Recognition of a VapC family toxin by a nanobody

The target is a VapC family toxin from a type II toxin-antitoxin system of Acidobacteriota. Its site is a largely helical surface on which nonpolar side chains lie among charged ones. The binder is a nanobody of 113 residues, and both chains are numbered sequentially, without an antibody numbering scheme. All structures and binding outcomes here are computed predictions, not measurements.

Target sequence: MAAIDTNVLVRLVTRDDAAQAEKADVFVTKHQPVLVTQLSVLELVWVLMSSYGMGKAKVIQVVRALLEMAELDLERPALLEAALETWEGAKADFADCFILETVKAASETPLGAFDATLAKLEGCKRL

Starting nanobody: QVQLVESGGGLVQPGRSLRLSCAASGYISSIYVAAWYRQAPGKQRELVASIFADIFTNYADSVKGRFTISRDNGKNTVYLQMNSLKPEDTAVYYCNVGFRKYWGQGTQVTVSS

At the start, the binder's CDR2 loop sets F52 against target V13, R15, A65, L66 and M69, with binder I55 and F56 covering neighboring surface. In CDR1, Y32 meets the target around E68. In CDR3, F99 lies against a patch that includes target L12 and V28, while binder R100 pairs with target E22. Each variant is made from the best design so far, the incumbent, and compared with it.

1. The first substitution is S to W at position 50 in CDR2, where serine only grazes target R15. Applied to this binder, it is predicted to be detrimental to binding. The indole contacts target L12, V13 and R15, but binder F52 loses R15 and the CDR3 contacts rearrange. The large ring probably gains its place at its neighbors' expense.

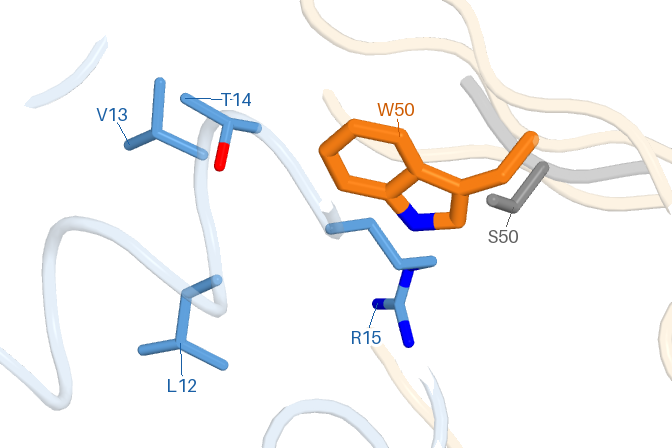
S to W at position 50, with the old side chain in gray, the new one in orange, and target L12, V13, T14 and R15 in blue. Throughout, dashed lines are the polar contacts of just the one model drawn; some don't hold up in repeat predictions, and the text doesn't count them.

2. This variant combines V to I at position 33, G to A at position 98 and K to S at position 101. The valine brushes target R15 and M69, the glycine brushes T29 and E71, and the lysine rests on T29. In the prediction, the mutant looks like an improvement, and it becomes the incumbent. Binder I33 reaches target L12, the backbone of binder F99 hydrogen bonds to target Q32, and binder R100 switches its salt bridge from target E22 to E71. Better nonpolar filling may contribute, but no substitution can be credited alone.

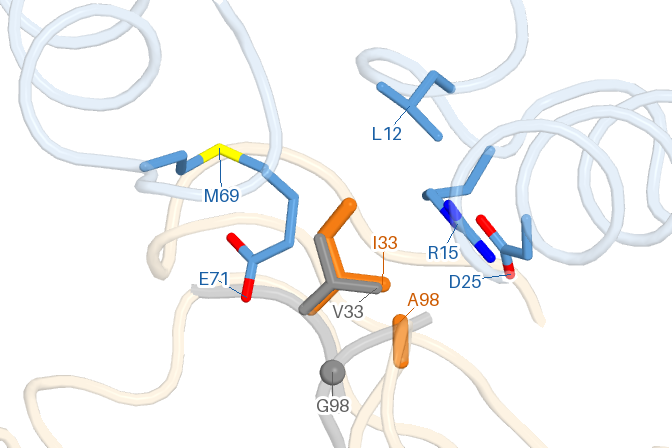
V to I at position 33 and G to A at position 98, with target L12, R15, D25, M69 and E71.

3. F to Y at position 56 adds a hydroxyl to a CDR2 ring that lies against target V13, T14, L48 and M54. Within the binder, the change decreases predicted affinity. Tyrosine keeps target T14 and M54 but loses V13 and L48, suggesting that this nonpolar patch accommodates a polar tip poorly.

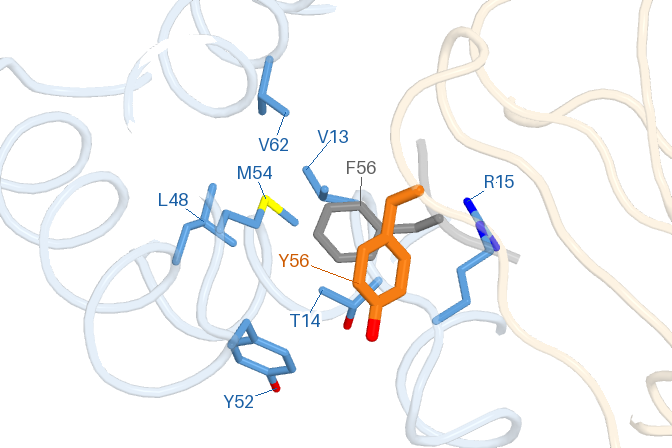
F to Y at position 56, with target V13, T14, L48 and M54.

4. F to N at position 99 replaces the CDR3 ring that contacts target L12, D25, V28, M69 and E71. Per the model, this probably leaves affinity about the same, and the incumbent stays. Asparagine only skims target D25 and T29, while binder F52 regains target M69 and the backbone of binder A98 bonds to target T29. These gains may offset the lost packing.

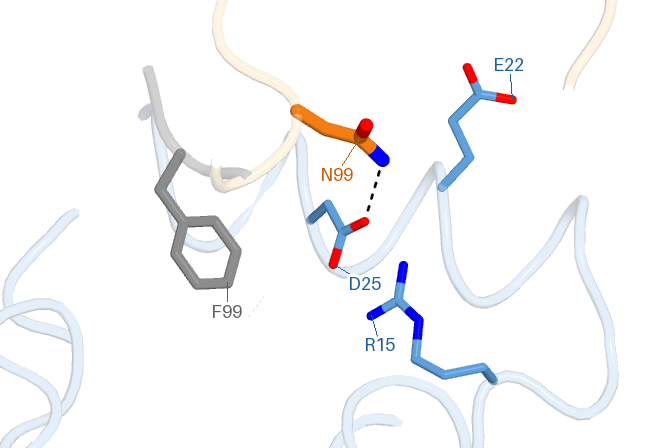
F to N at position 99, with the old binder laid onto the new pose, near target R15, E22 and D25.

5. Y to F at position 32, S to G at position 50 and R to L at position 100 come together. The tyrosine hydrogen bonds to target E68, the serine grazes R15, and the arginine pairs with E71. Against the target, the variant is predicted to perform worse than the incumbent. Binder F32 retains the packing without the hydrogen bond, and neither G50 nor L100 holds a steady contact. The loss of polar interactions is a plausible cause.

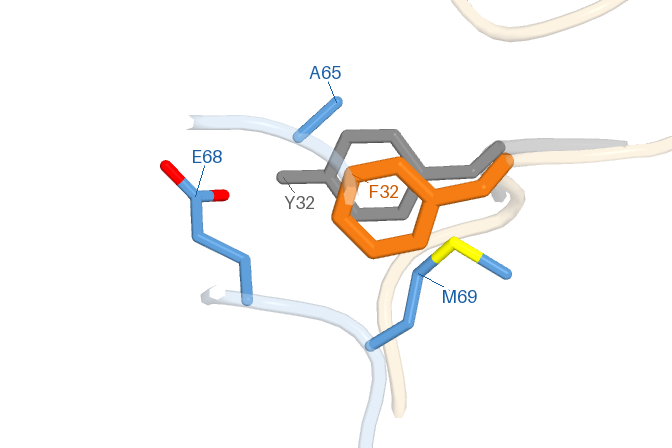
Y to F at position 32, with target A65, E68 and M69.

6. Y to K at position 32 accompanies R to G at position 100, replacing the ring on target A65, E68 and M69 and the partner of target E71. Applied together, they are predicted to be detrimental to binding. Lysine keeps the ring's neighbors and forms a salt bridge with target E68, but the links to target E71 and Q32 disappear. The new ion pair may not repay a looser CDR3.

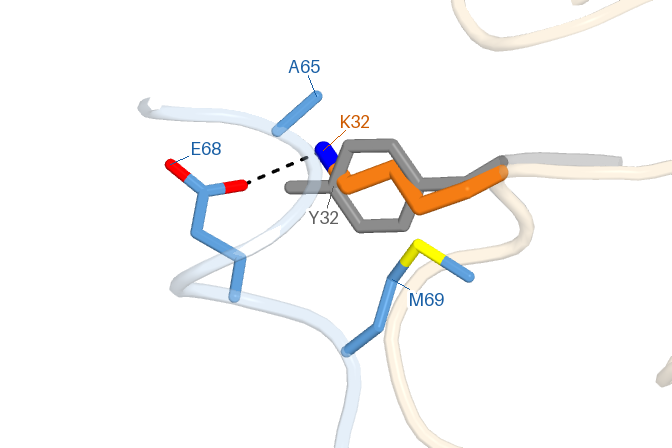
Y to K at position 32, with target A65, E68 and M69.

7. F to Q at position 56 and F to R at position 99 replace the rings lying against target V13 and M54 and against target L12 and V28, respectively. As modelled, the mutant looks like a large step backward. No reliable bound arrangement emerges, so new contacts cannot be assigned. Making both positions polar may remove too much hydrophobic surface at once.

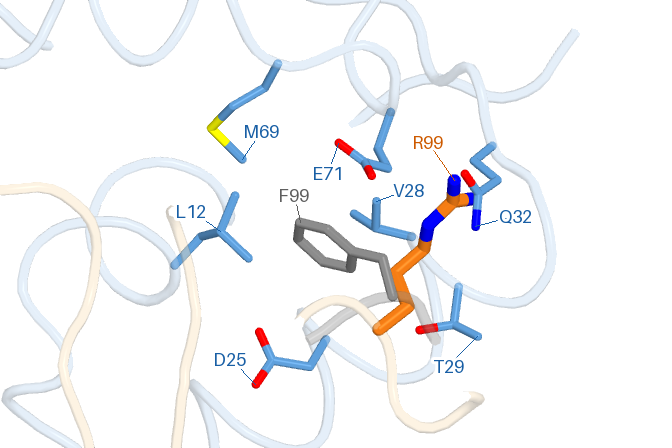
F to R at position 99, with the variant laid onto the earlier design's pose, near target L12, D25, V28 and M69.

8. V replaces the aromatic contact with target V13, T14, L48 and M54 in the substitution F to V at position 56. The change decreases the binder's computed affinity. Valine still meets target V13 and M54 but no longer T14 or L48. Hydrophobicity alone seems insufficient here, and the reach of the ring probably matters too.

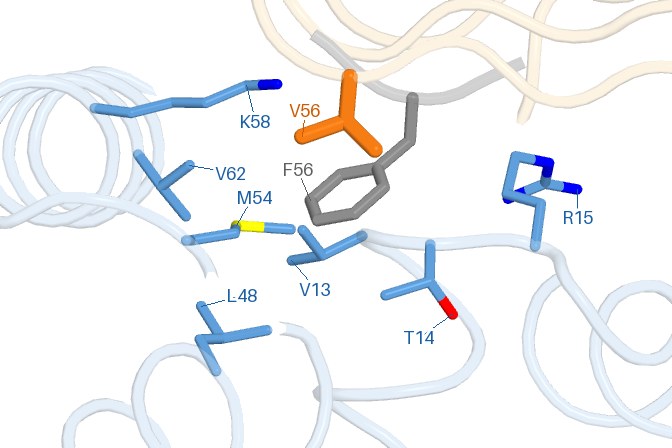
F to V at position 56, with target V13, T14, L48 and M54.

9. This variant carries S to R at position 29, Y to K at position 32 and A to L at position 53. The serine has no steady partner, the tyrosine bonds to target E68, and the alanine brushes target A65. Per the model, affinity is probably unaltered, so none is kept. Lysine pairs with target E68, which arginine only grazes. Leucine covers target Q61, V62 and A65, but binder I55 loses Q61 and V62, suggesting an exchange of contacts with little net gain.

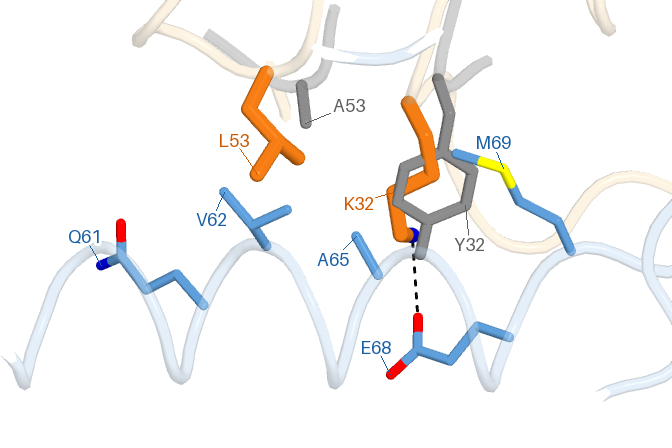
Y to K at position 32 and A to L at position 53, with target Q61, V62, A65, E68 and M69.

10. S to E at position 50 puts an acid where serine lightly touches target R15. The variant is predicted to perform worse than the incumbent. Glutamate forms a salt bridge with R15 but also lies near target D25, while binder R100 leaves target E71 and approaches target R15. Repulsion between like charges probably outweighs the new pair.

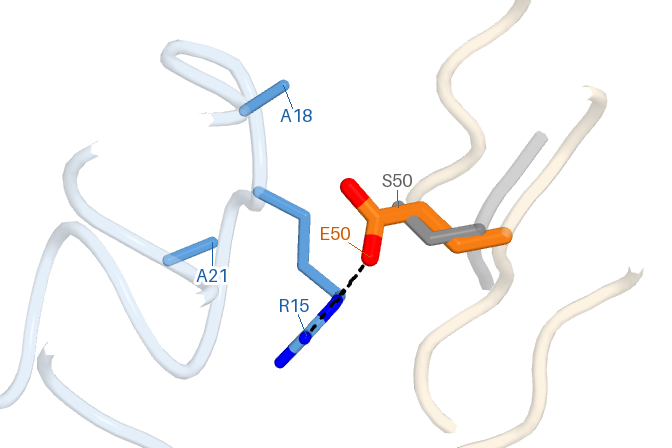
S to E at position 50, with target R15, A18 and A21.

11. S to Y at position 50 comes with R to K at position 100, altering the light contact with target R15 and the salt bridge to target E71. Applied to this binder, the pair is predicted to be strongly detrimental to binding. Tyrosine hydrogen bonds to the backbone of target L12 and V13, and lysine pairs with target E22. Binder I33, F52 and F99 each lose packing, which suggests crowding, although the substitutions' effects cannot be separated.

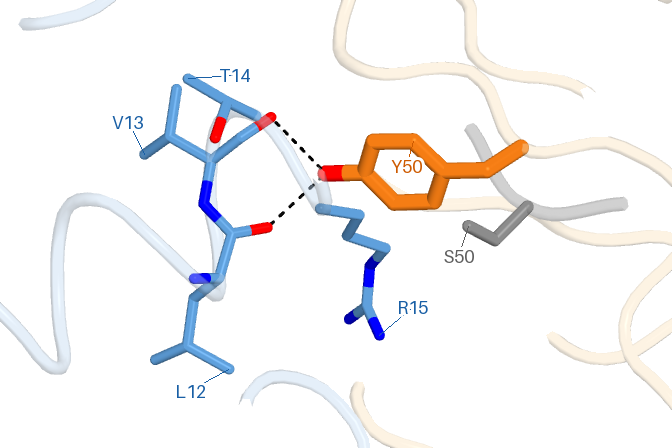
S to Y at position 50, with target L12, V13, T14 and R15.

12. S to F at position 50 changes only the serine beside target R15. In the prediction, this mutant looks like a large step backward. The ring settles on target V13 and R15, while binder I33 loses target L12 and binder F52 and L-shaped reach is not restored by a new contact from binder L47: both F52 and N58 lose their packing on target R15. An aromatic group here probably disrupts the surrounding fit.

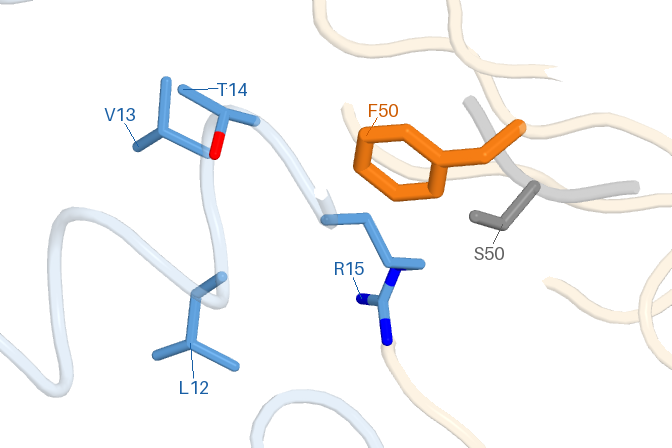
S to F at position 50, with target L12, V13, T14 and R15.

13. I to Y at position 33, F to V at position 56 and F to I at position 99 are combined. Binder I33 and F99 share target L12, and binder F56 reaches target L48. The changes sharply decrease predicted affinity. Tyrosine meets target R15 instead of L12, valine again misses L48, and the new isoleucine keeps much of its predecessor's packing. Valine, unfavorable alone, probably explains part of the decline.

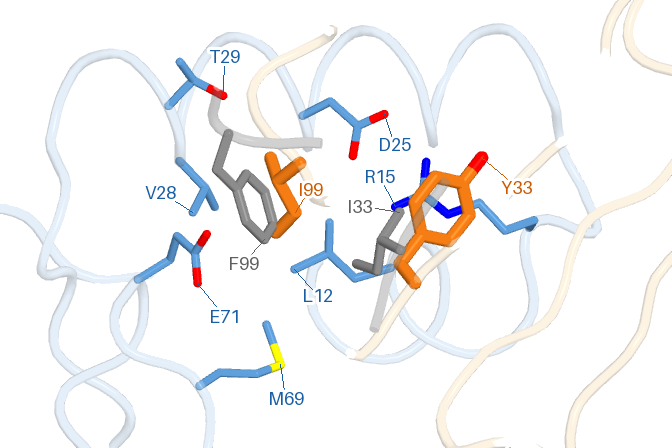
F to I at position 99 and I to Y at position 33, with target L12, R15, D25, V28 and M69.

14. N to L at position 58 replaces a CDR2 amide that rests on target R15 and hydrogen bonds to its backbone. Per the model, this probably boosts affinity, and the variant becomes the incumbent. Leucine lies against target T14 and Y52, and the pose shifts. Binder I33 and A35 gain target R15, framework Y37 gains target A18, and binder Y32 leaves target A65 and E68. The benefit may come from both the nonpolar contact and the new seating.

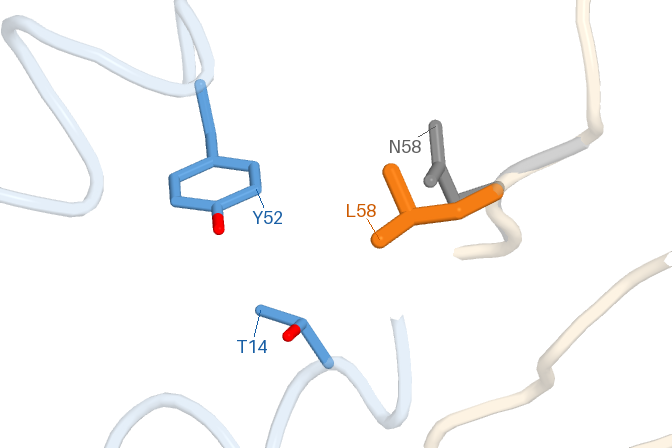
N to L at position 58, with the old binder laid onto the new pose, beside target T14 and Y52.

15. Y to K at position 32 and A to L at position 53 return in the shifted pose, where tyrosine rests on target M69 and alanine has no steady partner. The variant is predicted to perform better than the incumbent and replaces it. Lysine keeps target M69, leucine brushes target A65 and M69, and binder R100 loses its salt bridge to target E71. These contacts do not explain the gain.

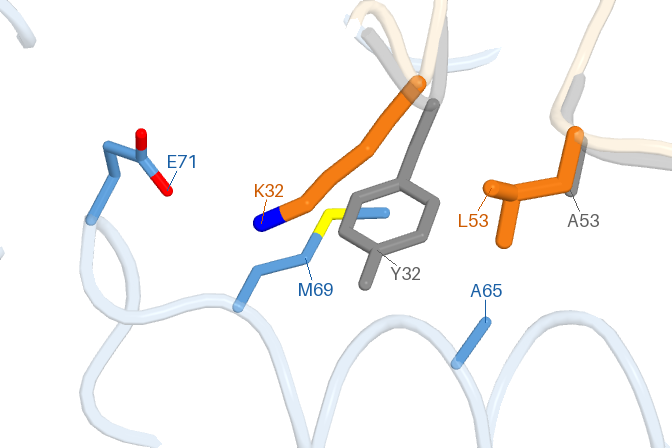
Y to K at position 32 and A to L at position 53, with target A65, M69 and E71.

16. L to M at position 53 exchanges a side chain that only skims target A65 and M69. Applied to this binder, it is predicted to be neutral for binding, and leucine stays. Methionine makes the same light contacts, as might be expected of similar nonpolar residues at the edge of an interface.

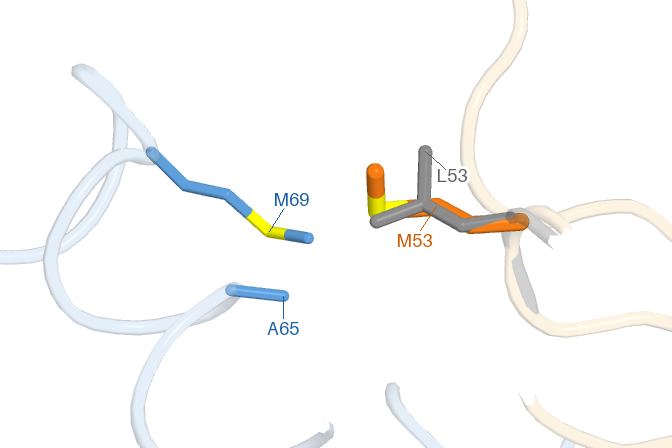
L to M at position 53, with target A65 and M69.

17. S to A at position 50 joins F to Y at positions 52 and 99. The serine now hydrogen bonds to the backbone of target T14, binder F52 contacts target V13, V62, A65, L66 and M69, and binder F99 reaches target L12 and L72. As modelled, the mutant looks like a major step backward. Alanine cannot make the hydrogen bond, binder Y52 retains only target V13, bonding to its backbone, and binder Y99 loses target L12 and L72. Both the missing bond and the hydroxyls added at nonpolar surfaces may contribute.

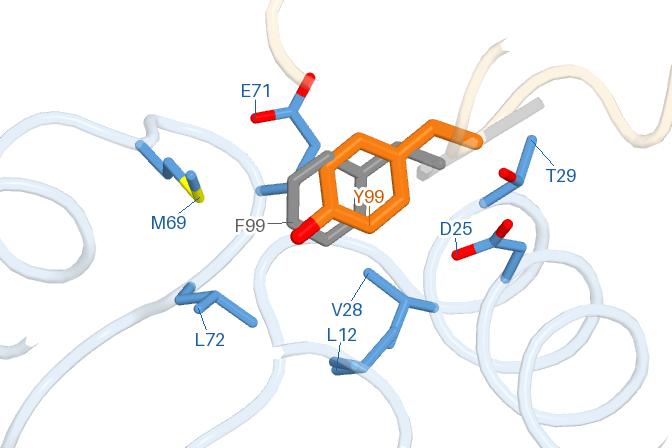
F to Y at position 99, with target L12, D25, V28, M69 and L72.

18. L to S at position 53 and F to R at position 56 replace a light contact with target A65 and M69 and a ring on target V13, M54 and V62. The changes greatly decrease computed affinity. Serine has no steady contact, while arginine keeps target M54 and bonds to the backbone of target Y52 but loses V13 and V62. A charged group probably suits this patch poorly, though serine may share the cost.

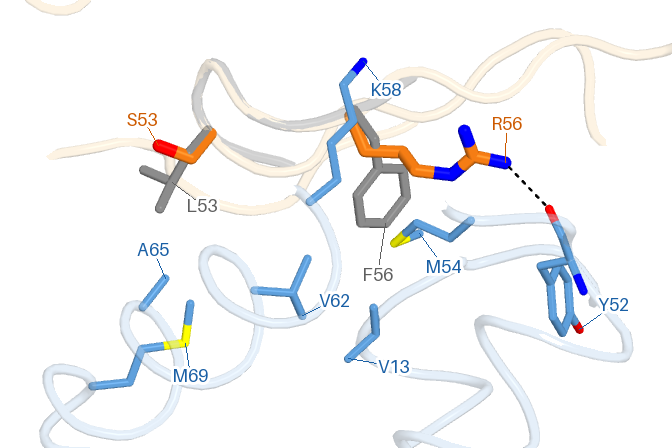
F to R at position 56 and L to S at position 53, with target V13, Y52, M54, V62 and A65.

19. This variant has I to L at position 55, A to I at position 98 and F to L at position 99. The old isoleucine spans target K58, Q61 and V62, the alanine grazes R15 and D25, and the ring's partners include M69 and L72. The variant is predicted to perform far worse than the incumbent. Binder L55 keeps only target K58, binder I98 meets target D25, and binder L99 loses target M69 and L72. The pose shifts and binder A35 and Y37 lose their contacts, suggesting that the favorable seating is undone.

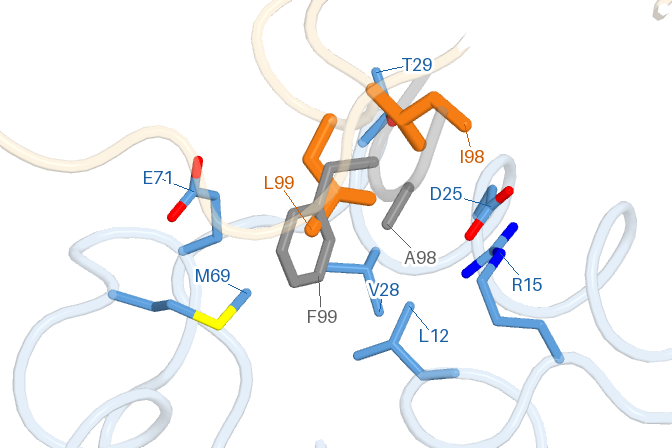
F to L at position 99 and A to I at position 98, with target L12, R15, D25, V28 and M69.

The best design is variant 15, which is predicted to bind far better than the start, with a confidently modelled interface. It carries I33, A98 and S101 from variant 2, L58 from variant 14, and its own K32 and L53.

Final nanobody: QVQLVESGGGLVQPGRSLRLSCAASGYISSIKIAAWYRQAPGKQRELVASIFLDIFTLYADSVKGRFTISRDNGKNTVYLQMNSLKPEDTAVYYCNVAFRSYWGQGTQVTVSS

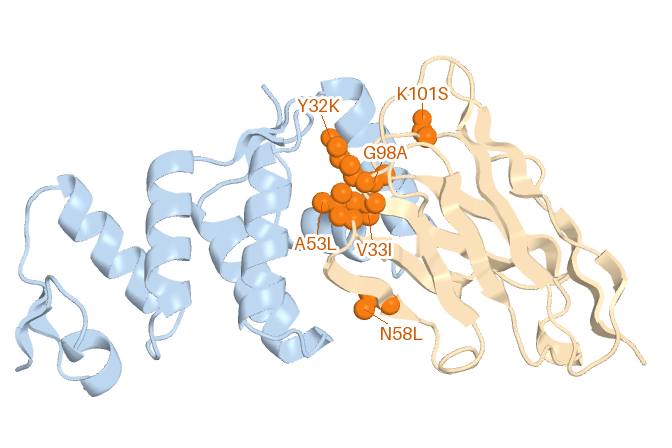
The whole final complex, with the target in pale blue, the binder in pale orange and the side chains that differ from the start as orange spheres.

Against this target, the predictions favor a nonpolar CDR2. Binder F52 covers the surface around target V13 and L66, binder I55 lies along target K58 to V62, and binder L58 meets target T14 and Y52. At binder position 56, phenylalanine is favored over both tyrosine and valine. Binder F99 covers the patch around target L12 and V28, although asparagine is tolerated there in an earlier incumbent.

Around this core, the favored design offers hydrogen bonds from binder S50, Y37, N96 and W103 to target T14, R15 and E22. Binder position 53 accepts leucine or methionine, whereas position 50 does best as a small, polar serine. The predictions disfavor aromatic or acidic residues at position 50, polar or shortened side chains at position 56, and salt bridges that bring like charges together nearby.